A tyrosine near the end of a helix is the only aromatic residue in the site considered here, a patch of helix and loop rich in charged side chains. The target is an RNA polymerase sigma-70 domain-containing protein from Alphaproteobacteria, possibly just one domain of it, and the binder is an antibody Fv. All structures and binding outcomes here are computed, and none comes from an assay.

Target sequence: MSLLEKAMEDLNDREKDIITERRLKDEPVTLEDLSKVYNVSRERIRQIEVRAFEKLQKAMVRAAKEEGMPLKA

Starting design: VH: EVQLVESGPALVKPTQTLTLTCSFSGFSVSTEGVGISWIRQPPGKALEWLALIHINSDNNYITYSSSLKTRLTISKDTSKSQVVLTMTNMDPVDTATYYCARALFGGYTGKGSLDLWGRGTLVTVSS VL: QPVLTQPPSASGTPGQRVTISCSGSSSFISSSYVSWYQQVPGTAPKLLIYGNNNRPSGVPDRFSGSKSATSASLAISGLQSEDEADYYCAAVYIKGIIFFVFGGGTKLTVL

In silico complex, binder last:
């Protein structure tokens, strides 16, 4: 299991979906697309994405420490 | 417990307007990314998607099958936990079992799935 | 309107692995999420697979889904007699207007 896969386990289902669709795909969906999917505002989607990305970053750091692996930047 | 029940006439004459009601219970109308969809199935034939309405109270996102959109209207009354589908100008080829189903868009697991279906109601359009 | 194509029938014997395909244009499939439904004759459809490859709670792990650029596939391993049913793929398109398309269905016979 990669560090990314392990770190993604800290995210809930909506957070995983938004991060996957927005940051992990070659052809990401737009905030407008996801706002229609979830039937909420684009700003709400943006806020969830930002918070989910912050959670993922923290989980990546934690996972790297547990594996003894340095993270660049 | 989550339930959906279709109701409406079993028999309709050609050219009449069909009105179907989906009564739902066991989940919140304020839940993001939840909708009700209508699907039909003529006897012995494939499923055909008809319409979608999101049911949370913040807006009324609605879509229709492109081939049938001029004949379809979908609406909701969340105070009654109901969604209503109207289909105009019925024809014998519209004879089908009509289903309502919950559409889940929310979360990594939803992805537009139709996770719960009513038992369906057969509508026969007589000659 | 986009079309999803399924074989009209499939068959297998108990214990075998069977796959059912669901084909469409690459532009449609790549921008869609695929779900699979089982319909026992005389009953409403039941969700088997959502989001291309996820099983809802209560669906046996012998059912699995996958998606590529132009197609999706349902696999049933350890085939059982109760798996005899009609199987439908469906795709939900989310870029722009949200809409659903169903495949034509596949009648699975357990021999």
């Amino acid at each position: 299991m990669s560090l990314l896969e392990k770190a993604m386990e800290d995210l809930n289902d909506r957070e995983k979906d938004i991060i996957t669709e927005r940051r992990l795909k070659d052809e990401p969906v737009t905030l407008e697309d996801l706002s229609k999917v979830y039937n909420v505002s684009r700003e709400r989607i943006r806020q969830i994405e930002v918070r989910a990305f912050e959670k993922l970053q923290k989980a990546m750091v934690r996972a790297a420490k547990e594996e003894g692996m340095p993270l660049k930047a | 417990e989550v339930q959906l029940v279709e109701s409406g006439p079993a028999l309709v004459k050609p050219t009449q307007t069909l009105t179907l009601t989906c009564s739902f219970s066991g989940f919140s109308v304020s839940t993001e990314g939840v909708g009700i969809s209508w699907i039909r199935q003529p006897p012995g034939k494939a499923l055909e998607w008809l319409a979608l309405i999101h049911i949370n109270s913040d807006n009324n996102y609605i879509t229709y099958s492109s081939s049938l959109k001029t004949r379809l209207t979908i609406s909701k009354d969340t105070s009654k936990s109901q969604v209503v589908l109207t289909m105009t100008n019925m024809d014998p080829v519209d004879t089908a079992t009509y289903y309502c189903a919950r559409a889940l868009f929310g979360g990594y697991t939803g992805k537009g799935s139709l996770d719960l279906w009513g038992r369906g109601t057969l509508v026969t359009v007589s000659s | 309107q986009p079309v999803l194509t399924q074989p009209p029938s499939a068959s297998g014997t108990p214990g075998q692995r069977v796959t059912i395909s669901c084909s469409g244009s690459s532009s449609f499939i790549s921008s869609s999420y695929v779900s699979w439904y089982q319909q026992v004759p005389g009953t409403a459809p039941k969700l088997l697979i959502y989001g291309n490859n996820n099983r809802p709670s209560g669906v046996p792990d012998r059912f699995s889904g996958s998606k590529s650029a132009t197609s999706a596939s349902l696999a049933i391993s350890g085939l059982q007699s109760e798996d005899e049913a009609d199987y439908y793929c469906a795709a939900v398109y989310i870029k722009g207007i949200i809409f659903f398309v169903f495949g034509g269905g596949t009648k699975l016979t357990v021999l």

Numbering runs sequentially along each chain and follows no antibody scheme. The starting design, which cannot be placed on the target with confidence, is the current lead at the outset.

Trial 1 makes light-chain p.Gly96Asn in CDR-L3, where the glycine has no assignable contacts. The variant should bind the target about as well as the current lead. Its position on the target is just as uncertain, so nothing shows what the added amide does. The substitution is set aside.

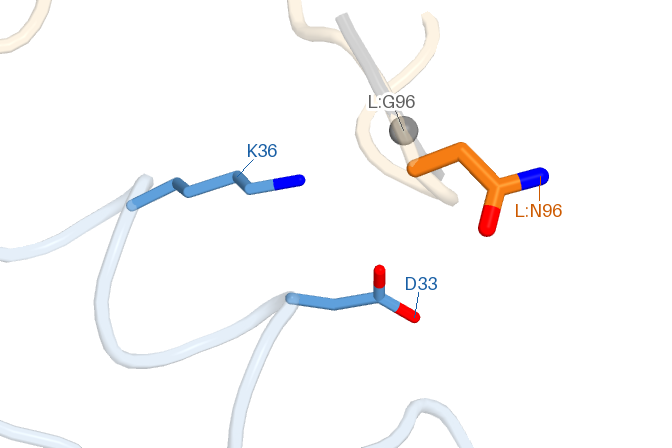
Light-chain p.Gly96Asn with target Asp33 and Lys36; in close-ups the old side chain is gray, the new one orange and target residues blue. In every panel, a dashed line is a polar contact in that particular model; the text goes by what most predictions agree on, which may be fewer bonds.

Trial 2 pairs heavy-chain p.Gly106Lys in CDR-H3 with light-chain p.Gly96Trp, again at glycines without known partners. The pair leaves the Fv a weaker predicted binder, and is dropped. No reliable binding mode emerges. Large side chains may crowd these loops or restrict their backbones, but neither substitution can be blamed alone.

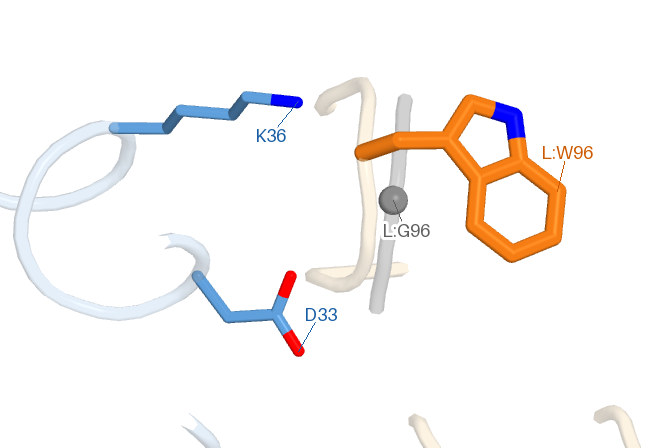
Light-chain p.Gly96Trp with target Asp33 and Lys36.

Trial 3 makes heavy-chain p.Gly112Arg, at another CDR-H3 glycine with no defined contacts. The substitution seems to help predicted binding, and the variant becomes the current lead. The Fv now takes a definite position, with the arginine forming salt bridges to target Asp17 and Glu21. These acids lie one helical turn apart on the same face, where a long, positively charged side chain can reach both. That pairing probably anchors the complex.

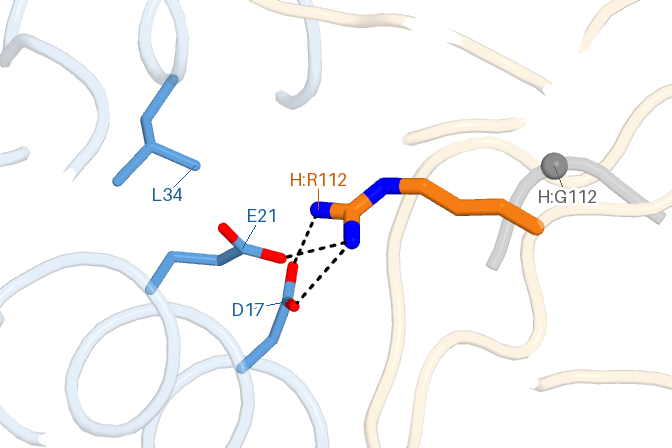
Heavy-chain p.Gly112Arg with target Asp17, Glu21 and Leu34, the old binder laid onto the new pose.

Trial 4 combines heavy-chain p.Arg112Ser with light-chain p.Ser32Ala in CDR-L1. The arginine bridges target Asp17 and Glu21, while the light-chain serine has no consistent partner. This variant should bind less tightly than the current lead, which stays. The placement becomes uncertain again. A short, neutral serine cannot replace the salt bridges, making their loss the likelier cause, although the alanine is not tested separately.

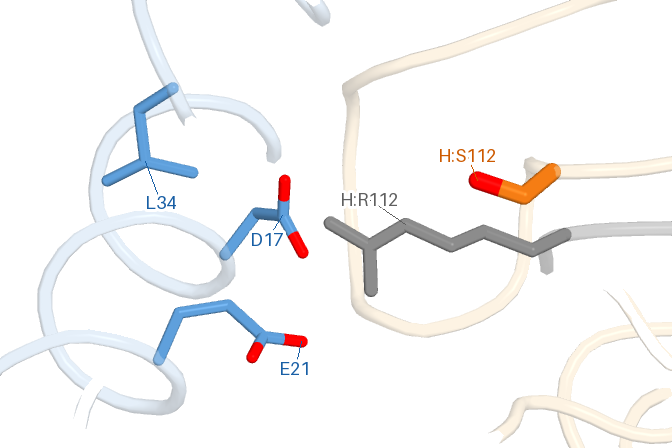
Heavy-chain p.Arg112Ser with target Asp17, Glu21 and Leu34.

Trial 5 changes CDR-H3 with heavy-chain p.Phe105Lys and p.Gly107Ala. The phenylalanine rests against target Val37, and the glycine's backbone hydrogen-bonds to target Tyr38. Together they yield a weaker binder in the model and are discarded. The complex has no dependable arrangement. A charge beside the nonpolar valine could be costly, as could a methyl group where the backbone approaches the tyrosine.

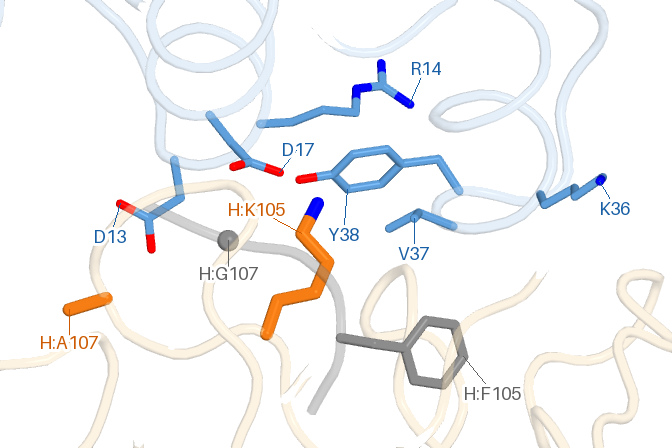
Heavy-chain p.Phe105Lys and p.Gly107Ala with target Val37 and Tyr38, the variant laid onto the earlier design's pose.

Trial 6 makes heavy-chain p.Glu32Val in CDR-H1, where the glutamate lies against target Tyr38. The substitution seems to hurt computed binding and is not kept. Valine also lies against the tyrosine, so the contacts do not explain the decline. One possibility is that the negative charge is useful near target Arg14.

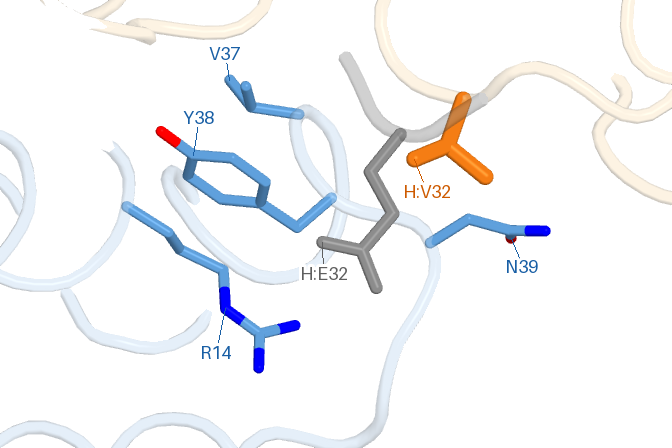
Heavy-chain p.Glu32Val with target Arg14 and Tyr38.

Trial 7 makes heavy-chain p.Asn59Leu in CDR-H2, replacing a side chain that touches Asn39 in a target loop. The variant should bind about as well as the current lead, which is retained. Leucine keeps that contact, while a backbone hydrogen bond between heavy-chain Gly33 and target Val37 disappears. A similarly sized side chain apparently serves here without an amide.

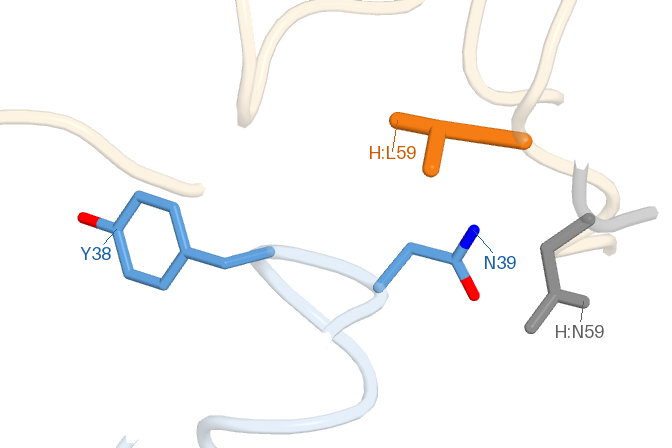
Heavy-chain p.Asn59Leu with target Tyr38 and Asn39.

Trial 8 makes heavy-chain p.Tyr108Lys in CDR-H3. The tyrosine spreads across target Met8, Asp13 and Lys16. The substitution leaves a binder that is expected to be weaker, and it is dropped. Lysine only grazes Asp13 and forms no salt bridge. The broad ring probably supplies coverage that a flexible chain cannot, and target Lys16 may repel the new charge. A nearby acid is evidently not reason enough to add a base.

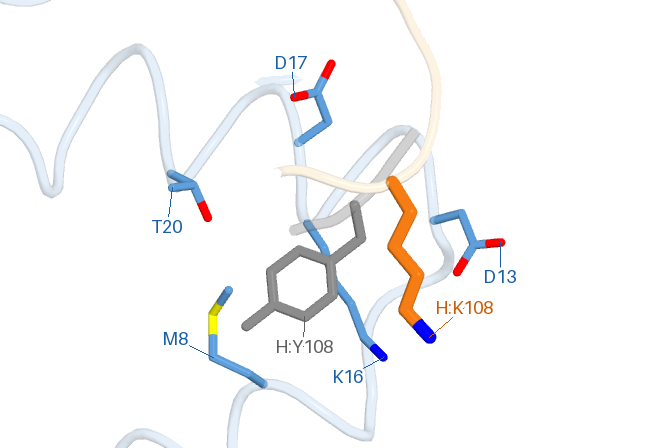
Heavy-chain p.Tyr108Lys with target Met8, Asp13 and Lys16.

Trial 9 pairs heavy-chain p.Asn59Gly with light-chain p.Lys95Leu in CDR-L3. The asparagine contacts target Asn39; the lysine forms a salt bridge with target Glu27 and leans on Val29. The pair seems to hurt predicted binding severely and is rejected. The Fv can no longer be positioned reliably. Glycine removes the bulk that leucine preserved at heavy-chain position 59, and the light-chain substitution removes a charge pair. Either loss, or both, could be responsible.

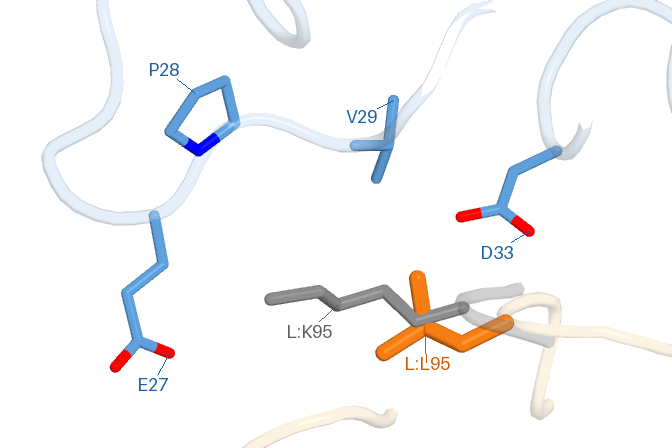
Light-chain p.Lys95Leu with target Glu27, Val29 and Asp33.

Trial 10 combines heavy-chain p.Gly107Val with light-chain p.Ile98Leu in CDR-L3. The glycine makes the backbone hydrogen bond to target Tyr38, and the isoleucine brushes target Val37. The variant should bind less tightly than the current lead and is set aside. Its binding mode is unresolved. Both variants with a side chain at heavy-chain position 107 fare worse, suggesting that space is tight, though each carries another substitution.

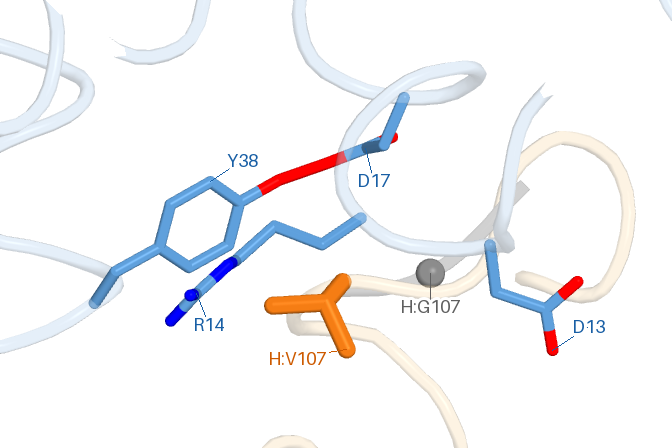
Heavy-chain p.Gly107Val with target Asp13, Arg14, Asp17 and Tyr38.

Trial 11 makes heavy-chain p.Gly33Val in CDR-H1 and p.Arg112Tyr in CDR-H3. The glycine shares a backbone hydrogen bond with target Val37, and the arginine pairs with target Asp17 and Glu21. The result is a weaker modelled binder, which is not kept. No trustworthy placement remains. Tyrosine has bulk but, like glycine and serine, no positive charge, which fits a need for charge at position 112. The new valine may also disturb CDR-H1.

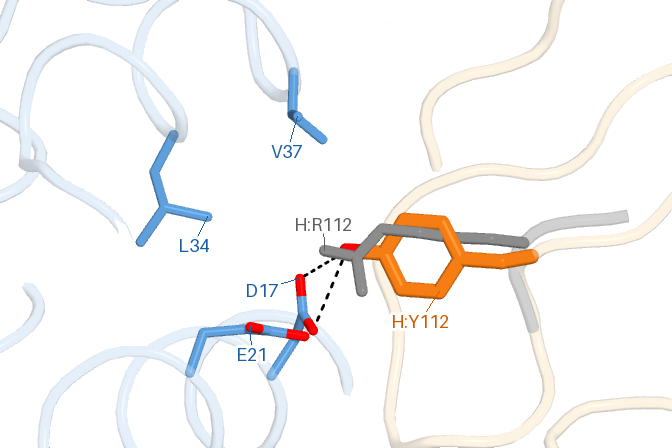
Heavy-chain p.Arg112Tyr with target Asp17 and Glu21.

Trial 12 makes light-chain p.Tyr33Asp in CDR-L1, where the ring lightly contacts target Thr20, Glu21 and Lys25. The substitution seems to hurt predicted binding, so the current lead stands. Aspartate gains a salt bridge to Lys25 but sits close to the like charge of Glu21. Heavy-chain Gly33 also loses its bond to target Val37, and heavy-chain Tyr108 its contact with target Lys16. Repulsion and these losses plausibly outweigh the new pairing.

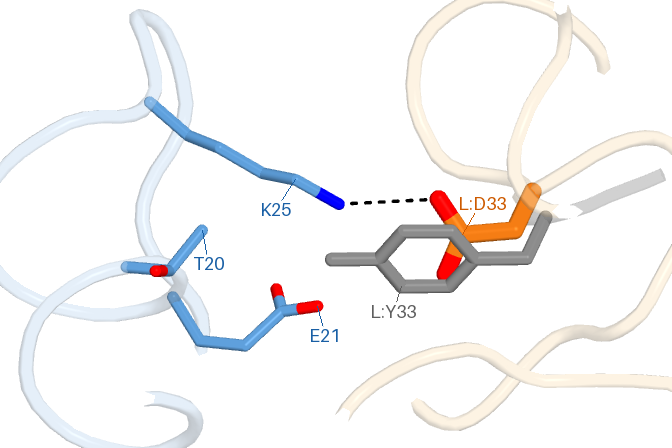
Light-chain p.Tyr33Asp with target Thr20, Glu21 and Lys25.

Trial 13 makes heavy-chain p.Phe105Trp and p.Gly106Asn. The phenylalanine sits against target Val37, and the glycine skims target Asp17, Val37 and Tyr38. The variant should bind less tightly than the current lead and is discarded. Its contacts cannot be assigned with confidence. Both substitutions add volume where CDR-H3 runs close to the target, so crowding is a reasonable guess.

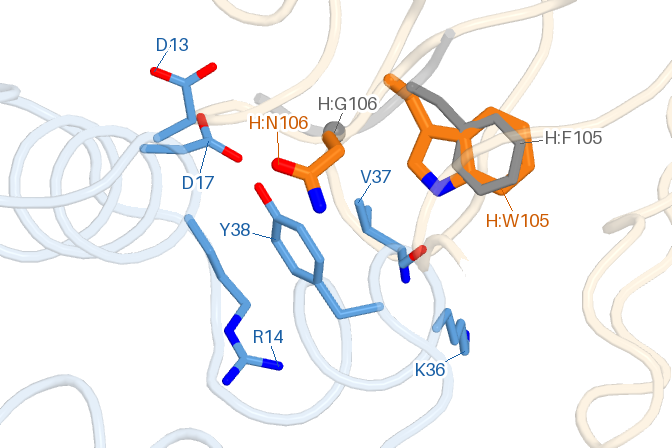
Heavy-chain p.Phe105Trp and p.Gly106Asn with target Asp17, Val37 and Tyr38, the variant laid onto the earlier design's pose.

Trial 14 pairs heavy-chain p.Phe105Leu with light-chain p.Ile97Pro in CDR-L3. The phenylalanine contacts target Val37, while the isoleucine has no persistent partner. The pair leaves the Fv a stronger predicted binder and is carried into the current lead. Leucine touches Val37 only lightly, and proline just reaches target Lys36. Elsewhere, heavy-chain His54 gains a hydrogen bond to the backbone of Lys36, and the backbone of heavy-chain Tyr108 gains one to target Asp13. The bond from heavy-chain Gly33 to Val37 is lost. A smaller nonpolar side chain may let the Fv settle differently, or proline may stiffen CDR-L3; the trial cannot separate the two.

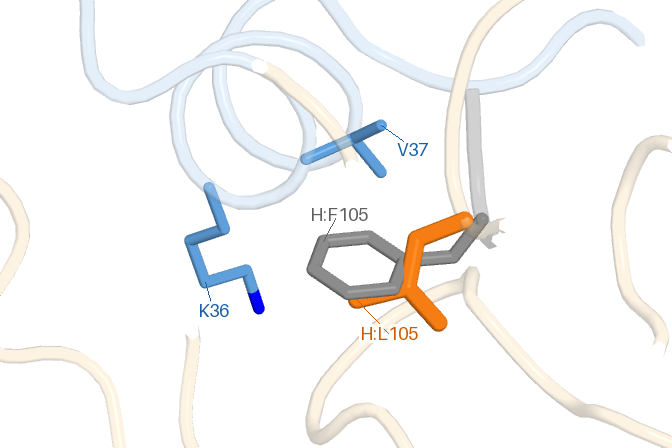
Heavy-chain p.Phe105Leu with target Lys36 and Val37.

Trial 15 makes light-chain p.Gly96Asn, at a glycine whose backbone now hydrogen-bonds to target Asp33 and Lys36. The substitution seems to help computed binding and joins the current lead. Asparagine lies against Lys36 in place of those bonds, and light-chain Lys95 comes to rest on Asp33. Heavy-chain Asn59 trades its packing against target Asn39 for a backbone hydrogen bond. Heavy-chain Tyr108 loses its backbone bond to target Asp13, and light-chain Tyr33 stops packing against target Glu21. The same substitution makes no clear difference in trial 1, so its benefit probably depends on the intervening changes holding CDR-L3 against the target.

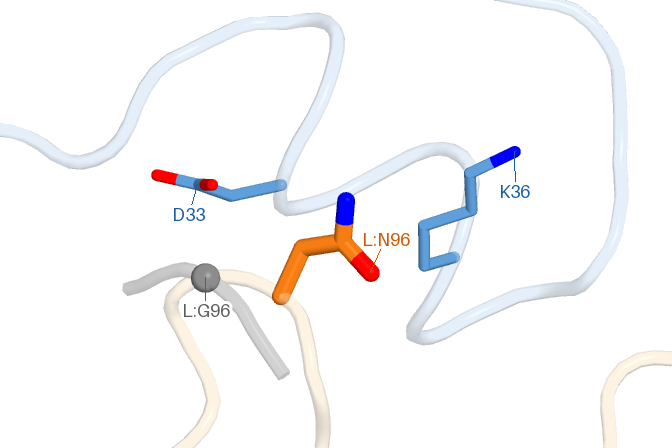
Light-chain p.Gly96Asn with target Asp33 and Lys36.

This variant is the best overall, carrying heavy-chain p.Phe105Leu and p.Gly112Arg with light-chain p.Gly96Asn and p.Ile97Pro. It is predicted to bind far better than the starting design, although the modelled interface is only moderately confident.

Final design: VH: EVQLVESGPALVKPTQTLTLTCSFSGFSVSTEGVGISWIRQPPGKALEWLALIHINSDNNYITYSSSLKTRLTISKDTSKSQVVLTMTNMDPVDTATYYCARALLGGYTGKRSLDLWGRGTLVTVSS VL: QPVLTQPPSASGTPGQRVTISCSGSSSFISSSYVSWYQQVPGTAPKLLIYGNNNRPSGVPDRFSGSKSATSASLAISGLQSEDEADYYCAAVYIKNPIFFVFGGGTKLTVL

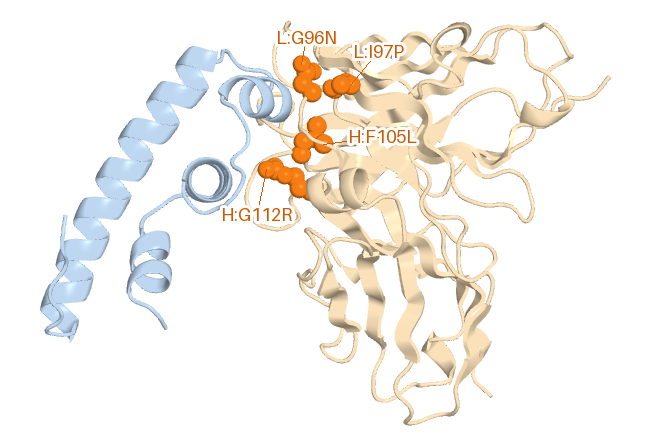
The final complex, with the target pale blue, the binder pale orange and side chains that differ from the start as orange spheres.

The predictions favor, above all, positive charge facing target Asp17 and Glu21, supplied by heavy-chain Arg112 alongside Lys111. Around this anchor they favor heavy-chain Tyr108 across target Asp13, Lys16 and Asp17, and heavy-chain Glu32, which ends up paired with target Arg14. Light-chain Tyr33 offers neutral hydrogen bonding to target Glu21 and Lys25.

At target Lys36 and Val37, the favored designs offer moderately sized side chains, including light-chain Ile94, Asn96 and Ile98, with heavy-chain His54 bonding to the target backbone. With less certainty, because these positions change only in pairs, they favor glycine at heavy-chain 106 and 107 beside target Tyr38, heavy-chain Leu105 together with light-chain Pro97, and light-chain Lys95 near target Val29 and Asp33. Heavy-chain position 59 tolerates asparagine or leucine against target Asn39. The predictions disfavor removing the anchoring charge, putting an acid beside target Glu21, exchanging either tyrosine's ring for the charged side chains tried, and adding bulk where CDR-H3 hugs the target.